# An antibody against an Arm DNA-binding domain: reading the substitutions one variant at a time

The most distinctive feature of this site is a lysine on a strand, which the light chain surrounds with acidic and polar groups. A glycine loop, a patch of arginine-bearing strand and a short helix that ends in an aspartate complete the surface. The target is the Arm DNA-binding domain-containing protein from Moraxella, and the binder is an antibody Fv. In this document, everything said about structure and binding was inferred by computation, and nothing was observed at the bench.

Target sequence: MIEVKTDKQIIALKADQKEYHAKVHGKPRLSIRVRATKKGETKEWVYRYTKNGHTHKEFLGNYPTVSMAMAFDKWQELNELISKDIDPKTHYAKQAKEKERQKKINSALSVWRGQKHSRGAKKTR

Starting design, heavy chain then light chain: VH: EVQLVESGGGLVKPGGSLRLSCAASGYTFTYSLMHWVRQAPGKGLEWIGYIKVRTGETHYNEKFKTRFTISVDKAKNSAYLQMNSLRAEDTAVYYCTRSTPLEQPFDYWGQGTLVTVSS VL: DIQMTQSPSSLSASVGDRVTITCRASEDDLFYLAWYQQKPGKVPKLLIYDISDLHTGVPSRFSGTGSGTDYTLTISSLQPEDVATYFCQQAEDNPYTFGQGTKLEIK

This is the structural model for those sequences.
Amino acid sequence: MIEVKTDKQIIALKADQKEYHAKVHGKPRLSIRVRATKKGETKEWVYRYTKNGHTHKEFLGNYPTVSMAMAFDKWQELNELISKDIDPKTHYAKQAKEKERQKKINSALSVWRGQKHSRGAKKTR
Amino acid sequence: EVQLVESGGGLVKPGGSLRLSCAASGYTFTYSLMHWVRQAPGKGLEWIGYIKVRTGETHYNEKFKTRFTISVDKAKNSAYLQMNSLRAEDTAVYYCTRSTPLEQPFDYWGQGTLVTVSS
Amino acid sequence: DIQMTQSPSSLSASVGDRVTITCRASEDDLFYLAWYQQKPGKVPKLLIYDISDLHTGVPSRFSGTGSGTDYTLTISSLQPEDVATYFCQQAEDNPYTFGQGTKLEIK
């Protein structure tokens, strides 16, 4: 199994006939998936965990857009979820629903404030 | 020191039932997964299933799901394997072994307990 | 189900020899792959996990590597205390499965 520790080592990873994974030194469960593309390759951060006896992957984005520092922060967050027996997929889905609910509340509040302001202004017309 | 101690093995007639126990000590039992693995005489290792100690949630090798039940008593730091409708091919040494949500390997094993199913 | 096929089934080697045991998976690109040592009359002990990571207290003469379907346990210089049966094991998907074992003896 190929292992990487530095940006230089990640940059040096090249596409092969098959996709492959490189382990990240000192970061259990974190790897880089290398896949061939028409332009060269993609390098995607992958976090592996087990749920119900099956391995699941959380894709954390592409290197270098997601830097090593960013990937290590995401890795630490996922470790905390897993150690507390919290399913990452359920956790992030719940966060997304809460963000959407907040947007609806904020939009409703904005419309309500706009209507209240508009009613006051229209009364002078 | 982490220790796992199985007990409850013995001789059982075909069609019979037996409950194995696994007493755990030396670590925080609640945050672990407890697995059962068996080894028939002169044969390899076969995974039966596990229980999440914290929640009681179980997952089984489909081969055993209808006859074997894993349970846990958190107050006694113990896990159990209930085996029903036993057959001759269930003759084996039965081990409990642990893992954690973050670490999948079986890092500590009990000494095993022998179950013999014979007429 | 993921089948794990070990080779050889048995092996005799001399003290100081380099020993290689292989494990082939029926599915590609496993990650949760471990090696266990079971000495005669003893219980299994973890040697290697996550393909190549050495478990605490395991001598550095043991190493693991692999990718795709092929995984290898190597003992760089065989010692008398390494007489055992060695098992590979996948924990990628239920049912977790073991190889059939490789019995290692000293000549």
């Amino acid at each position: 199994m190929i292992e990487v520790k530095t940006d230089k080592q990640i940059i040096a990873l090249k596409a092969d006939q098959k996709e492959y994974h490189a382990k990240v030194h000192g970061k259990p469960r974190l790897s880089i998936r290398v896949r061939a593309t028409k332009k060269g390759e993609t390098k995607e951060w992958v976090y592996r965990y087990t749920k119900n006896g099956h391995t699941h992957k959380e894709f954390l984005g592409n290197y270098p857009t997601v830097s090593m520092a960013m990937a290590f922060d995401k890795w630490q967050e996922l470790n905390e979820l897993i150690s507390k027996d919290i399913d990452p997929k359920t956790h992030y889905a719940k966060q997304a629903k809460e963000k959407e609910r907040q947007k609806k509340i904020n939009s409703a509040l904005s419309v309500w404030r706009g209507q209240k302001h508009s009613r006051g202004a229209k009364k002078t017309r | 020191e982490v220790q796992l101690v199985e007990s409850g093995g013995g001789l059982v007639k075909p069609g019979g039932s037996l409950r194995l126990s696994c007493a755990a000590s030396g670590y925080t039992f609640t945050y672990s997964l407890m697995h059962w693995v068996r080894q028939a005489p002169g044969k390899g290792l076969e995974w039966i299933g596990y229980i999440k100690v914290r929640t009681g949630e179980t997952h089984y090798n489909e081969k055993f799901k209808t006859r074997f039940t894993i349970s846990v008593d958190k107050a006694k730091n113990s896990a159990y394997l209930q085996m029903n409708s036993l057959r001759a091919e269930d003759t084996a040494v039965y081990y409990c072994t642990r893992s954690t949500p973050l670490e999948q390997p079986f890092d500590y094993w009990g000494q095993g307990t022998l179950v013999t199913v014979s007429s | 189900d993921i089948q794990m096929t070990q080779s050889p089934s048995s092996l005799s080697a001399s003290v100081g020899d380099r020993v290689t045991i292989t494990c082939r998976a029926s599915e590609d690109d496993l990650f949760y792959l471990a090696w266990y040592q079971q000495k005669p009359g003893k219980v299994p002990k973890l040697l290697i996990y996550d393909i190549s990571d050495l478990h605490t207290g395991v001598p550095s003469r043991f190493s693991g590597t692999g990718s795709g379907t092929d995984y290898t346990l190597t003992i760089s210089s065989l010692q008398p205390e390494d007489v055992a049966t060695y098992f590979c094991q996948q924990a990628e998907d239920n049912p977790y499965t073991f190889g059939q074992g490789t019995k290692l003896e000293i000549k």

Residues are numbered sequentially along each chain, not by an antibody scheme. The lysine is target Lys23. In the starting design, light-chain Asp53 formed a salt bridge with it, while Asp50 (through its backbone) and Ser52 hydrogen-bonded to it. Heavy-chain Lys52 paired with target Asp85, and heavy-chain Leu102 lay against Arg29, Asn79, Ile82 and Ser83. This design was the first current lead.

## Heavy-chain Arg54Thr and Gln104Pro, light-chain Asp93Asn

This variant joined two heavy-chain substitutions, Arg54Thr in CDR-H2 and Gln104Pro in CDR-H3, to light-chain Asp93Asn in CDR-L3. It ranked better than the starting design and became the current lead. Residue 54 had no steady target contact before or after. Gln104 had hydrogen-bonded to target Thr50, and Pro104 only grazed it. Asn93 kept the hydrogen bond to target His54 without the aspartate's charge, and light-chain Asp29 gained a salt bridge with Lys57. These contacts do not show which substitution helped.

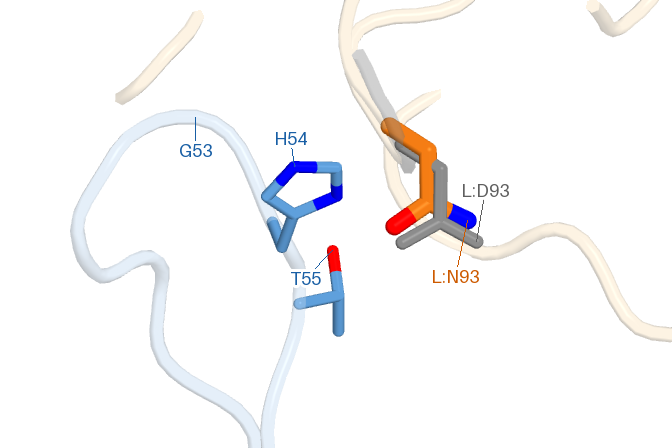
Light-chain Asp93Asn near target Gly53, His54 and Thr55, with the old side chain gray, the new one orange and the target's residues blue. Each close-up shows one of several predicted models, with close polar atoms joined by dashes; the text follows the consensus of the predictions, so the two can differ.

## Heavy-chain Glu57Met, light-chain Asp28Gly and Asp50Asn

Here heavy-chain Glu57Met was combined with light-chain Asp28Gly and Asp50Asn. The set was predicted to be strongly damaging, so the current lead stood. Position 57 made only marginal contact with target Asn52 either way. Gly28 lost a weak approach to Lys18, Asn50 lost the backbone hydrogen bond to Lys23, and Phe31 no longer packed on that lysine. A likely reason is the removal of negative charge near two target lysines, though the substitutions were not tested apart.

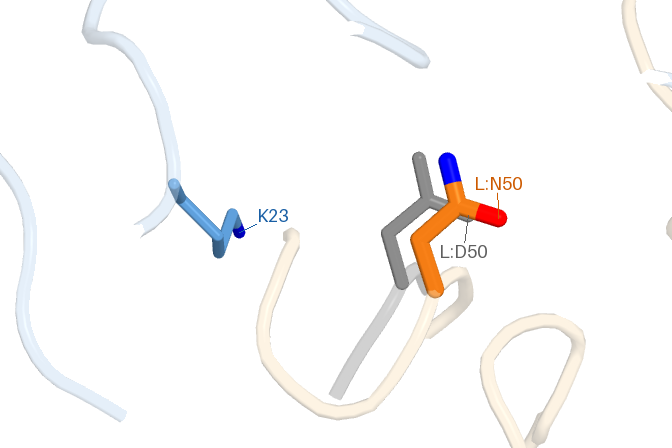
Light-chain Asp50Asn beside target Lys23.

## Light-chain Asp29Ile, Tyr32Arg and Asn94Pro

All three substitutions, Asp29Ile, Tyr32Arg and Asn94Pro, fell in the light chain. Together they ranked far worse than the current lead, which was kept. Asp29 had bridged target Arg48 and Lys57; Ile29 touched nothing steadily. Tyr32 had packed on Arg48 and Thr55, whereas Arg32 sat close to Arg48 and hydrogen-bonded to Thr50. Pro94 still packed on Gly53 but lost the backbone pairing there, and the hydrogen bonds from Asp50 and Ser52 to Lys23 disappeared. Repulsion between Arg32 and Arg48 probably contributed.

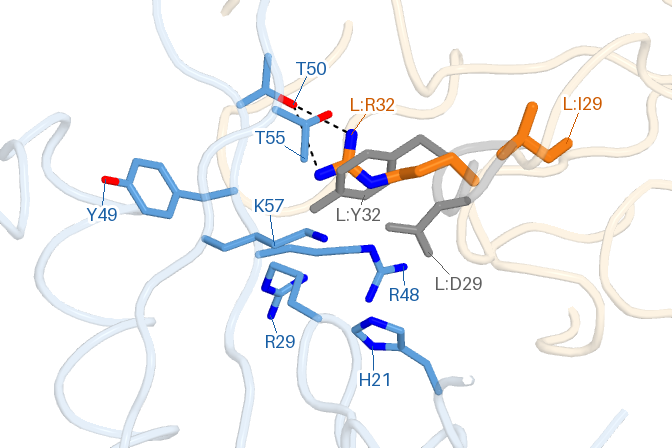
Light-chain Tyr32Arg and Asp29Ile among target His21, Arg29, Arg48, Tyr49, Thr50, Thr55 and Lys57.

## Heavy-chain Leu102Asp and light-chain Glu92Leu

This pair placed an acid in CDR-H3, with heavy-chain Leu102Asp, and removed one from CDR-L3, with light-chain Glu92Leu. It was predicted to be severely damaging, and the current lead carried on unchanged. Leu102 had covered Arg29, Asn79, Ile82 and Ser83, while Glu92 had hydrogen-bonded to Thr55 and packed against it. The modelling could not place the variant reliably, so its new contacts cannot be read. One plausible factor is a charged aspartate replacing a nonpolar side chain beside Ile82, but the pair leaves the blame undivided.

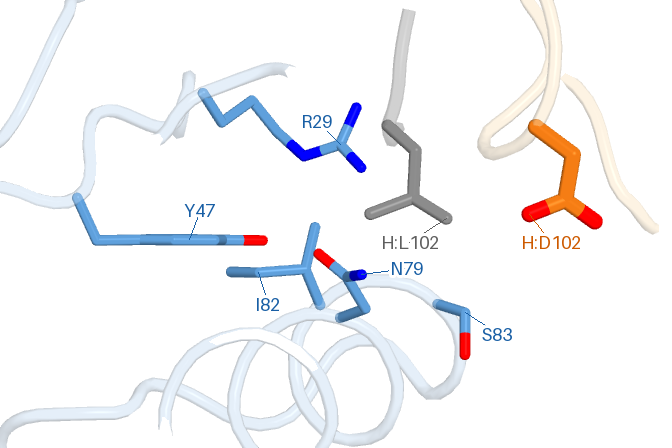
Heavy-chain Leu102Asp, laid onto the earlier design's pose, with target Arg29, Tyr47, Asn79, Ile82 and Ser83.

## Light-chain Ile51Val, Ser52Trp and Asp53Gln

Three neighbors in CDR-L2 changed at once: Ile51Val, Ser52Trp and Asp53Gln. The variant ranked far worse, and the current lead was retained. Val51 packed on Met1, as Ile51 had, and also on Lys23. Trp52 exchanged a hydrogen bond to Lys23 for broad packing on Met1, Glu3 and Lys23. Gln53 lost the salt bridge to Lys23 and merely brushed Pro28. The extra packing evidently did not make up the deficit; losing Asp53's opposite charge next to the lysine may be part of the reason.

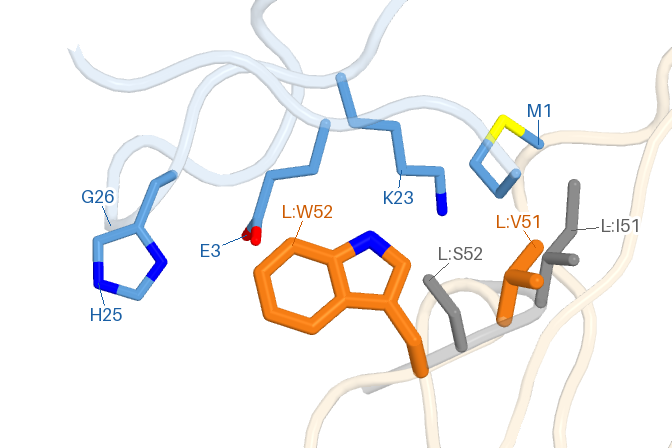
Light-chain Ser52Trp and Ile51Val near target Met1, Glu3, Lys23, His25 and Gly26.

## Heavy-chain Pro101Leu and light-chain Ser52Asn

This variant paired heavy-chain Pro101Leu, in CDR-H3, with light-chain Ser52Asn, in CDR-L2. It was predicted to be advantageous and replaced the current lead. Pro101 had packed on target Ile82; Leu101 packed on Asp85 instead. Asn52 preserved the hydrogen bond to Lys23, and heavy-chain Tyr50 added packing on Gly53. The larger leucine side chain may have helped fill the heavy-chain side, but the two substitutions were not separated.

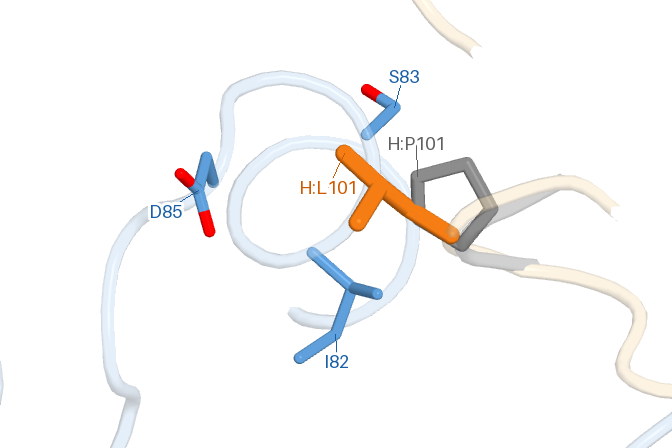
Heavy-chain Pro101Leu near target Ile82, Ser83 and Asp85.

## Heavy-chain Lys52Ile, light-chain Phe31Thr and Asn93Glu

Heavy-chain Lys52Ile was tested with light-chain Phe31Thr and Asn93Glu. This variant ranked far below the current lead, which remained in place. In that lead, Lys52 formed a salt bridge with target Asp85, Phe31 packed on Lys23 and Arg48, and Asn93 hydrogen-bonded to His54. No trustworthy arrangement was predicted for the variant, so the replacements' contacts are unknown. Isoleucine cannot pair with an aspartate, and threonine lacks an aromatic ring, so either loss could have contributed.

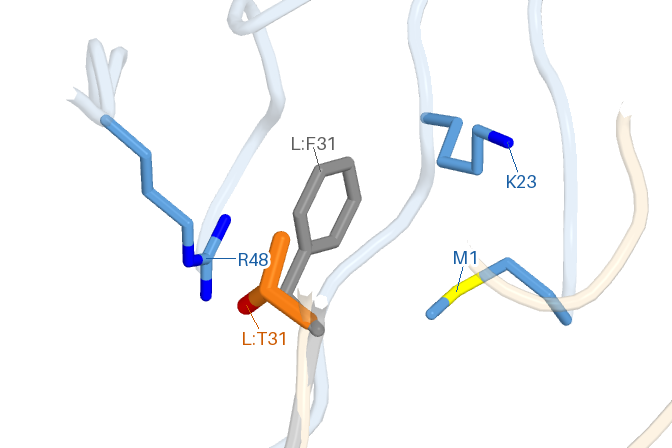
Light-chain Phe31Thr, laid onto the earlier design's pose, with target Met1, Lys23 and Arg48.

## Heavy-chain Tyr50Trp and Leu101Tyr, light-chain Asp53Glu

Two larger aromatic side chains, heavy-chain Tyr50Trp and Leu101Tyr, arrived with light-chain Asp53Glu. The combination ranked worse, so the current lead was not replaced. Trp50 packed on target Asn52 but gave up Tyr50's hydrogen bond to the backbone of Gly53. Tyr101 touched Ile82, Ser83 and Asp85, more than Leu101 had. Glu53 retained the salt bridge to Lys23 while lying near Glu3, a like charge. The contacts do not single out a cause, and the wider reach of Tyr101 was not enough to lift the ranking.

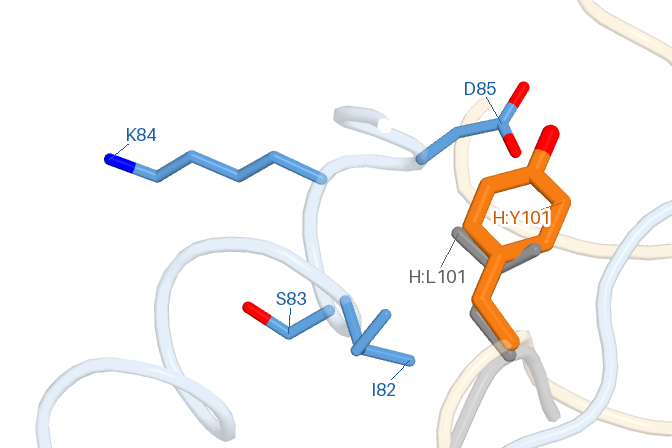
Heavy-chain Leu101Tyr near target Ile82, Ser83, Lys84 and Asp85.

## Heavy-chain Glu57Asp, Leu101Arg and Leu102Asn

The heavy chain took all three substitutions here: Glu57Asp, Leu101Arg and Leu102Asn. They were predicted to be damaging together, and the current lead held its place. Asp57 lost even the marginal contact with target Asn52. Arg101 left Asp85 and came close to Arg29, a like charge. Asn102 still packed on Ile82 but no longer on Arg29, Asn79 or Ser83. The likeliest explanation is that polar and charged groups replaced two nonpolar side chains, although the three changes cannot be told apart.

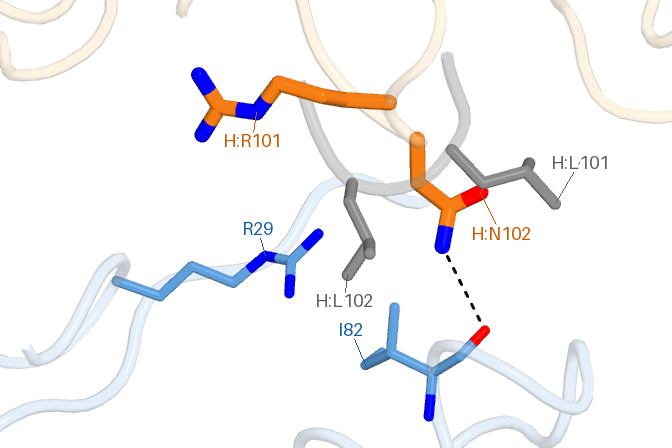
Heavy-chain Leu102Asn and Leu101Arg near target Arg29 and Ile82, with the old binder laid onto the new pose.

## Heavy-chain Glu57Gln and light-chain Asn52Glu

In this variant, heavy-chain Glu57Gln accompanied light-chain Asn52Glu. It ranked worse than the current lead, which stayed. Gln57 made the same faint contact with target Asn52 as Glu57. Glu52, however, hydrogen-bonded to the backbone of Met1 rather than to Lys23, while Phe31 and the backbone of Asp50 also lost their contacts with the lysine. This weakened grip on Lys23 may explain the result: an added negative charge nearby was no substitute for direct contact.

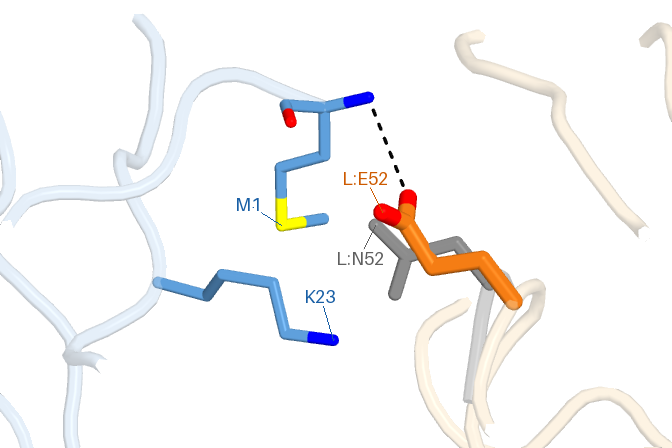
Light-chain Asn52Glu near target Met1 and Lys23.

## Heavy-chain Thr55Asp, light-chain Tyr32Phe and Asn94Val

Heavy-chain Thr55Asp was combined with light-chain Tyr32Phe and Asn94Val. This variant ranked better and became the new current lead. Phe32 lost Tyr32's hydrogen bond to the backbone of target Arg48 but packed on Arg29, Arg48 and Thr55. Val94 kept the backbone pairing with Gly53 and packed on Gly53 and His54. Asp55 lay near Asp85, an unfavorable pairing of like charges. The added nonpolar contact in the light chain is a reasonable explanation, but credit cannot be assigned to one substitution.

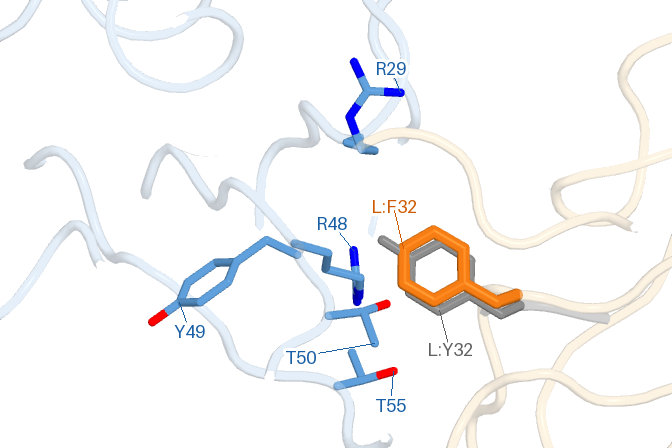
Light-chain Tyr32Phe near target Arg29, Arg48, Tyr49, Thr50 and Thr55.

## Heavy-chain Glu57Thr, light-chain Asp53Asn and Val94Thr

Heavy-chain Glu57Thr came with light-chain Asp53Asn and Val94Thr. The set was predicted to be tolerated, ranking about level with the current lead, which was kept. Thr57 lost Glu57's packing on target Asn52. Asn53 replaced the salt bridge to Lys23 with a hydrogen bond, and Thr94 held the backbone pairing with Gly53 but dropped the packing on His54. Leu101 gained contact with Ile82 and Ser83, which may have offset these losses.

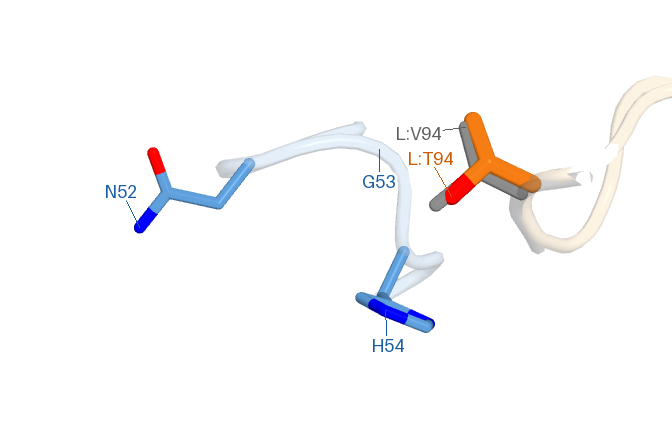
Light-chain Val94Thr near target Asn52, Gly53 and His54.

## Heavy-chain Thr54Val and Glu57Asp, light-chain Asn52Gln

This variant carried heavy-chain Thr54Val and Glu57Asp along with light-chain Asn52Gln. Its ranking was essentially unchanged, and the current lead was not displaced. Val54 packed on target Asp85 just as Thr54 had, while Asp57 barely reached Asn52. Gln52 moved its hydrogen bond from Lys23 to the backbone of Met1 but still packed on the lysine. That remaining contact may be why the change was tolerated.

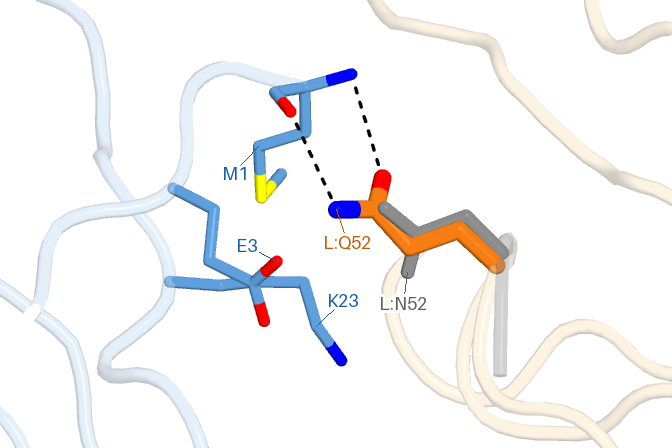
Light-chain Asn52Gln near target Met1, Glu3 and Lys23.

## Light-chain Leu30Ile and Asn52Ser

Light-chain Leu30Ile and Asn52Ser were tried together. Neither an advantage nor a penalty was predicted, and the current lead continued. Residue 30 had no steady target contact in either form. Ser52 maintained the hydrogen bond to target Lys23, consistent with a small polar side chain being sufficient there. Asp29 also gained salt bridges with Arg48 and Lys57, without a better ranking.

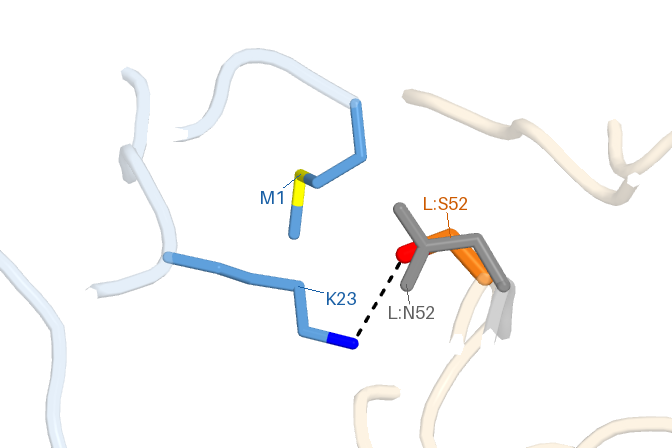
Light-chain Asn52Ser near target Met1 and Lys23.

## Heavy-chain Tyr31Ile and Tyr50Ser

Two heavy-chain tyrosines were replaced, through Tyr31Ile and Tyr50Ser. The variant ranked about the same, so the current lead stayed as it was. Tyr31 had packed on target Lys84, but Ile31 only skimmed Ser83. Ser50 lost both the hydrogen bond to the backbone of Gly53 and the packing there. Lys52 gained packing on Asp85, and Leu101 on Ile82, which may have compensated.

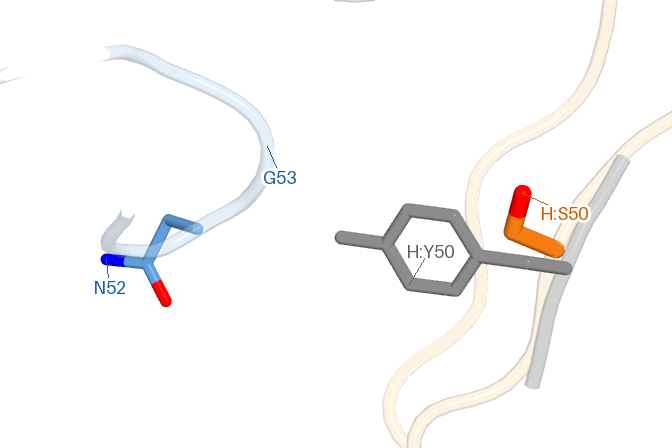
Heavy-chain Tyr50Ser near target Asn52 and Gly53.

## The design at the end of the run

The best design was the variant that introduced heavy-chain Thr55Asp with light-chain Tyr32Phe and Asn94Val, built on the two earlier advantageous sets. It was predicted to rank far better than the starting design, with a confidently modelled interface.

Final design, heavy chain then light chain: VH: EVQLVESGGGLVKPGGSLRLSCAASGYTFTYSLMHWVRQAPGKGLEWIGYIKVTDGETHYNEKFKTRFTISVDKAKNSAYLQMNSLRAEDTAVYYCTRSTLLEPPFDYWGQGTLVTVSS VL: DIQMTQSPSSLSASVGDRVTITCRASEDDLFFLAWYQQKPGKVPKLLIYDINDLHTGVPSRFSGTGSGTDYTLTISSLQPEDVATYFCQQAENVPYTFGQGTKLEIK

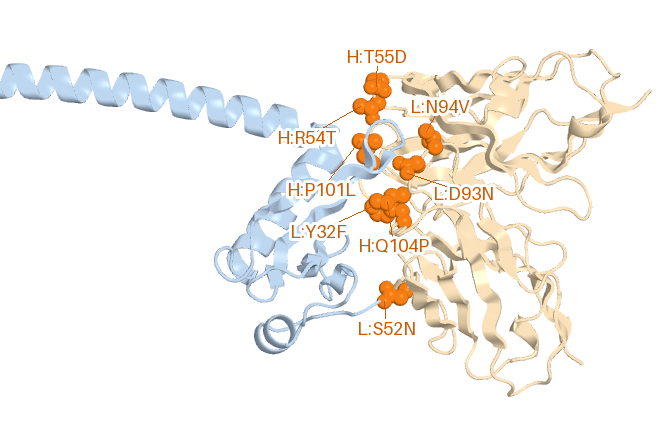
The whole final complex, with the target pale blue, the binder pale orange and the side chains that differ from the start shown as orange spheres.

## What this target wants from a binder

The predictions favor a light chain that holds Lys23 with acidic and small polar groups. Asp53 supplied a salt bridge and Asn53 was tolerated, but Gln53 and Glu53 appeared in variants that ranked worse. At position 52, Ser, Asn and Gln all served, whereas Trp and Glu came with losses. Asp50 is best kept, on the evidence of one combined variant.

Beside Arg29 and Arg48, they favor aromatic side chains at light-chain 31 and 32, and advise against a positive charge at 32. Along the Gly53 to Thr55 strand, Glu92 and Asn93 suit hydrogen bonding, and Val or Thr fits at 94; Pro94 lost the backbone pairing.

On the heavy chain, the computed rankings favor leucine at 101 and 102 against the Ile82 helix and Asp85, and Lys52 as the partner for Asp85. Charged or strongly polar replacements at the two leucines all came in variants that ranked worse. Positions 31, 50, 54 and 57 looked more forgiving, although Trp50 and several changes at 57 also occurred in poorer combinations. Because substitutions were always grouped, each of these preferences is a hypothesis worth testing singly.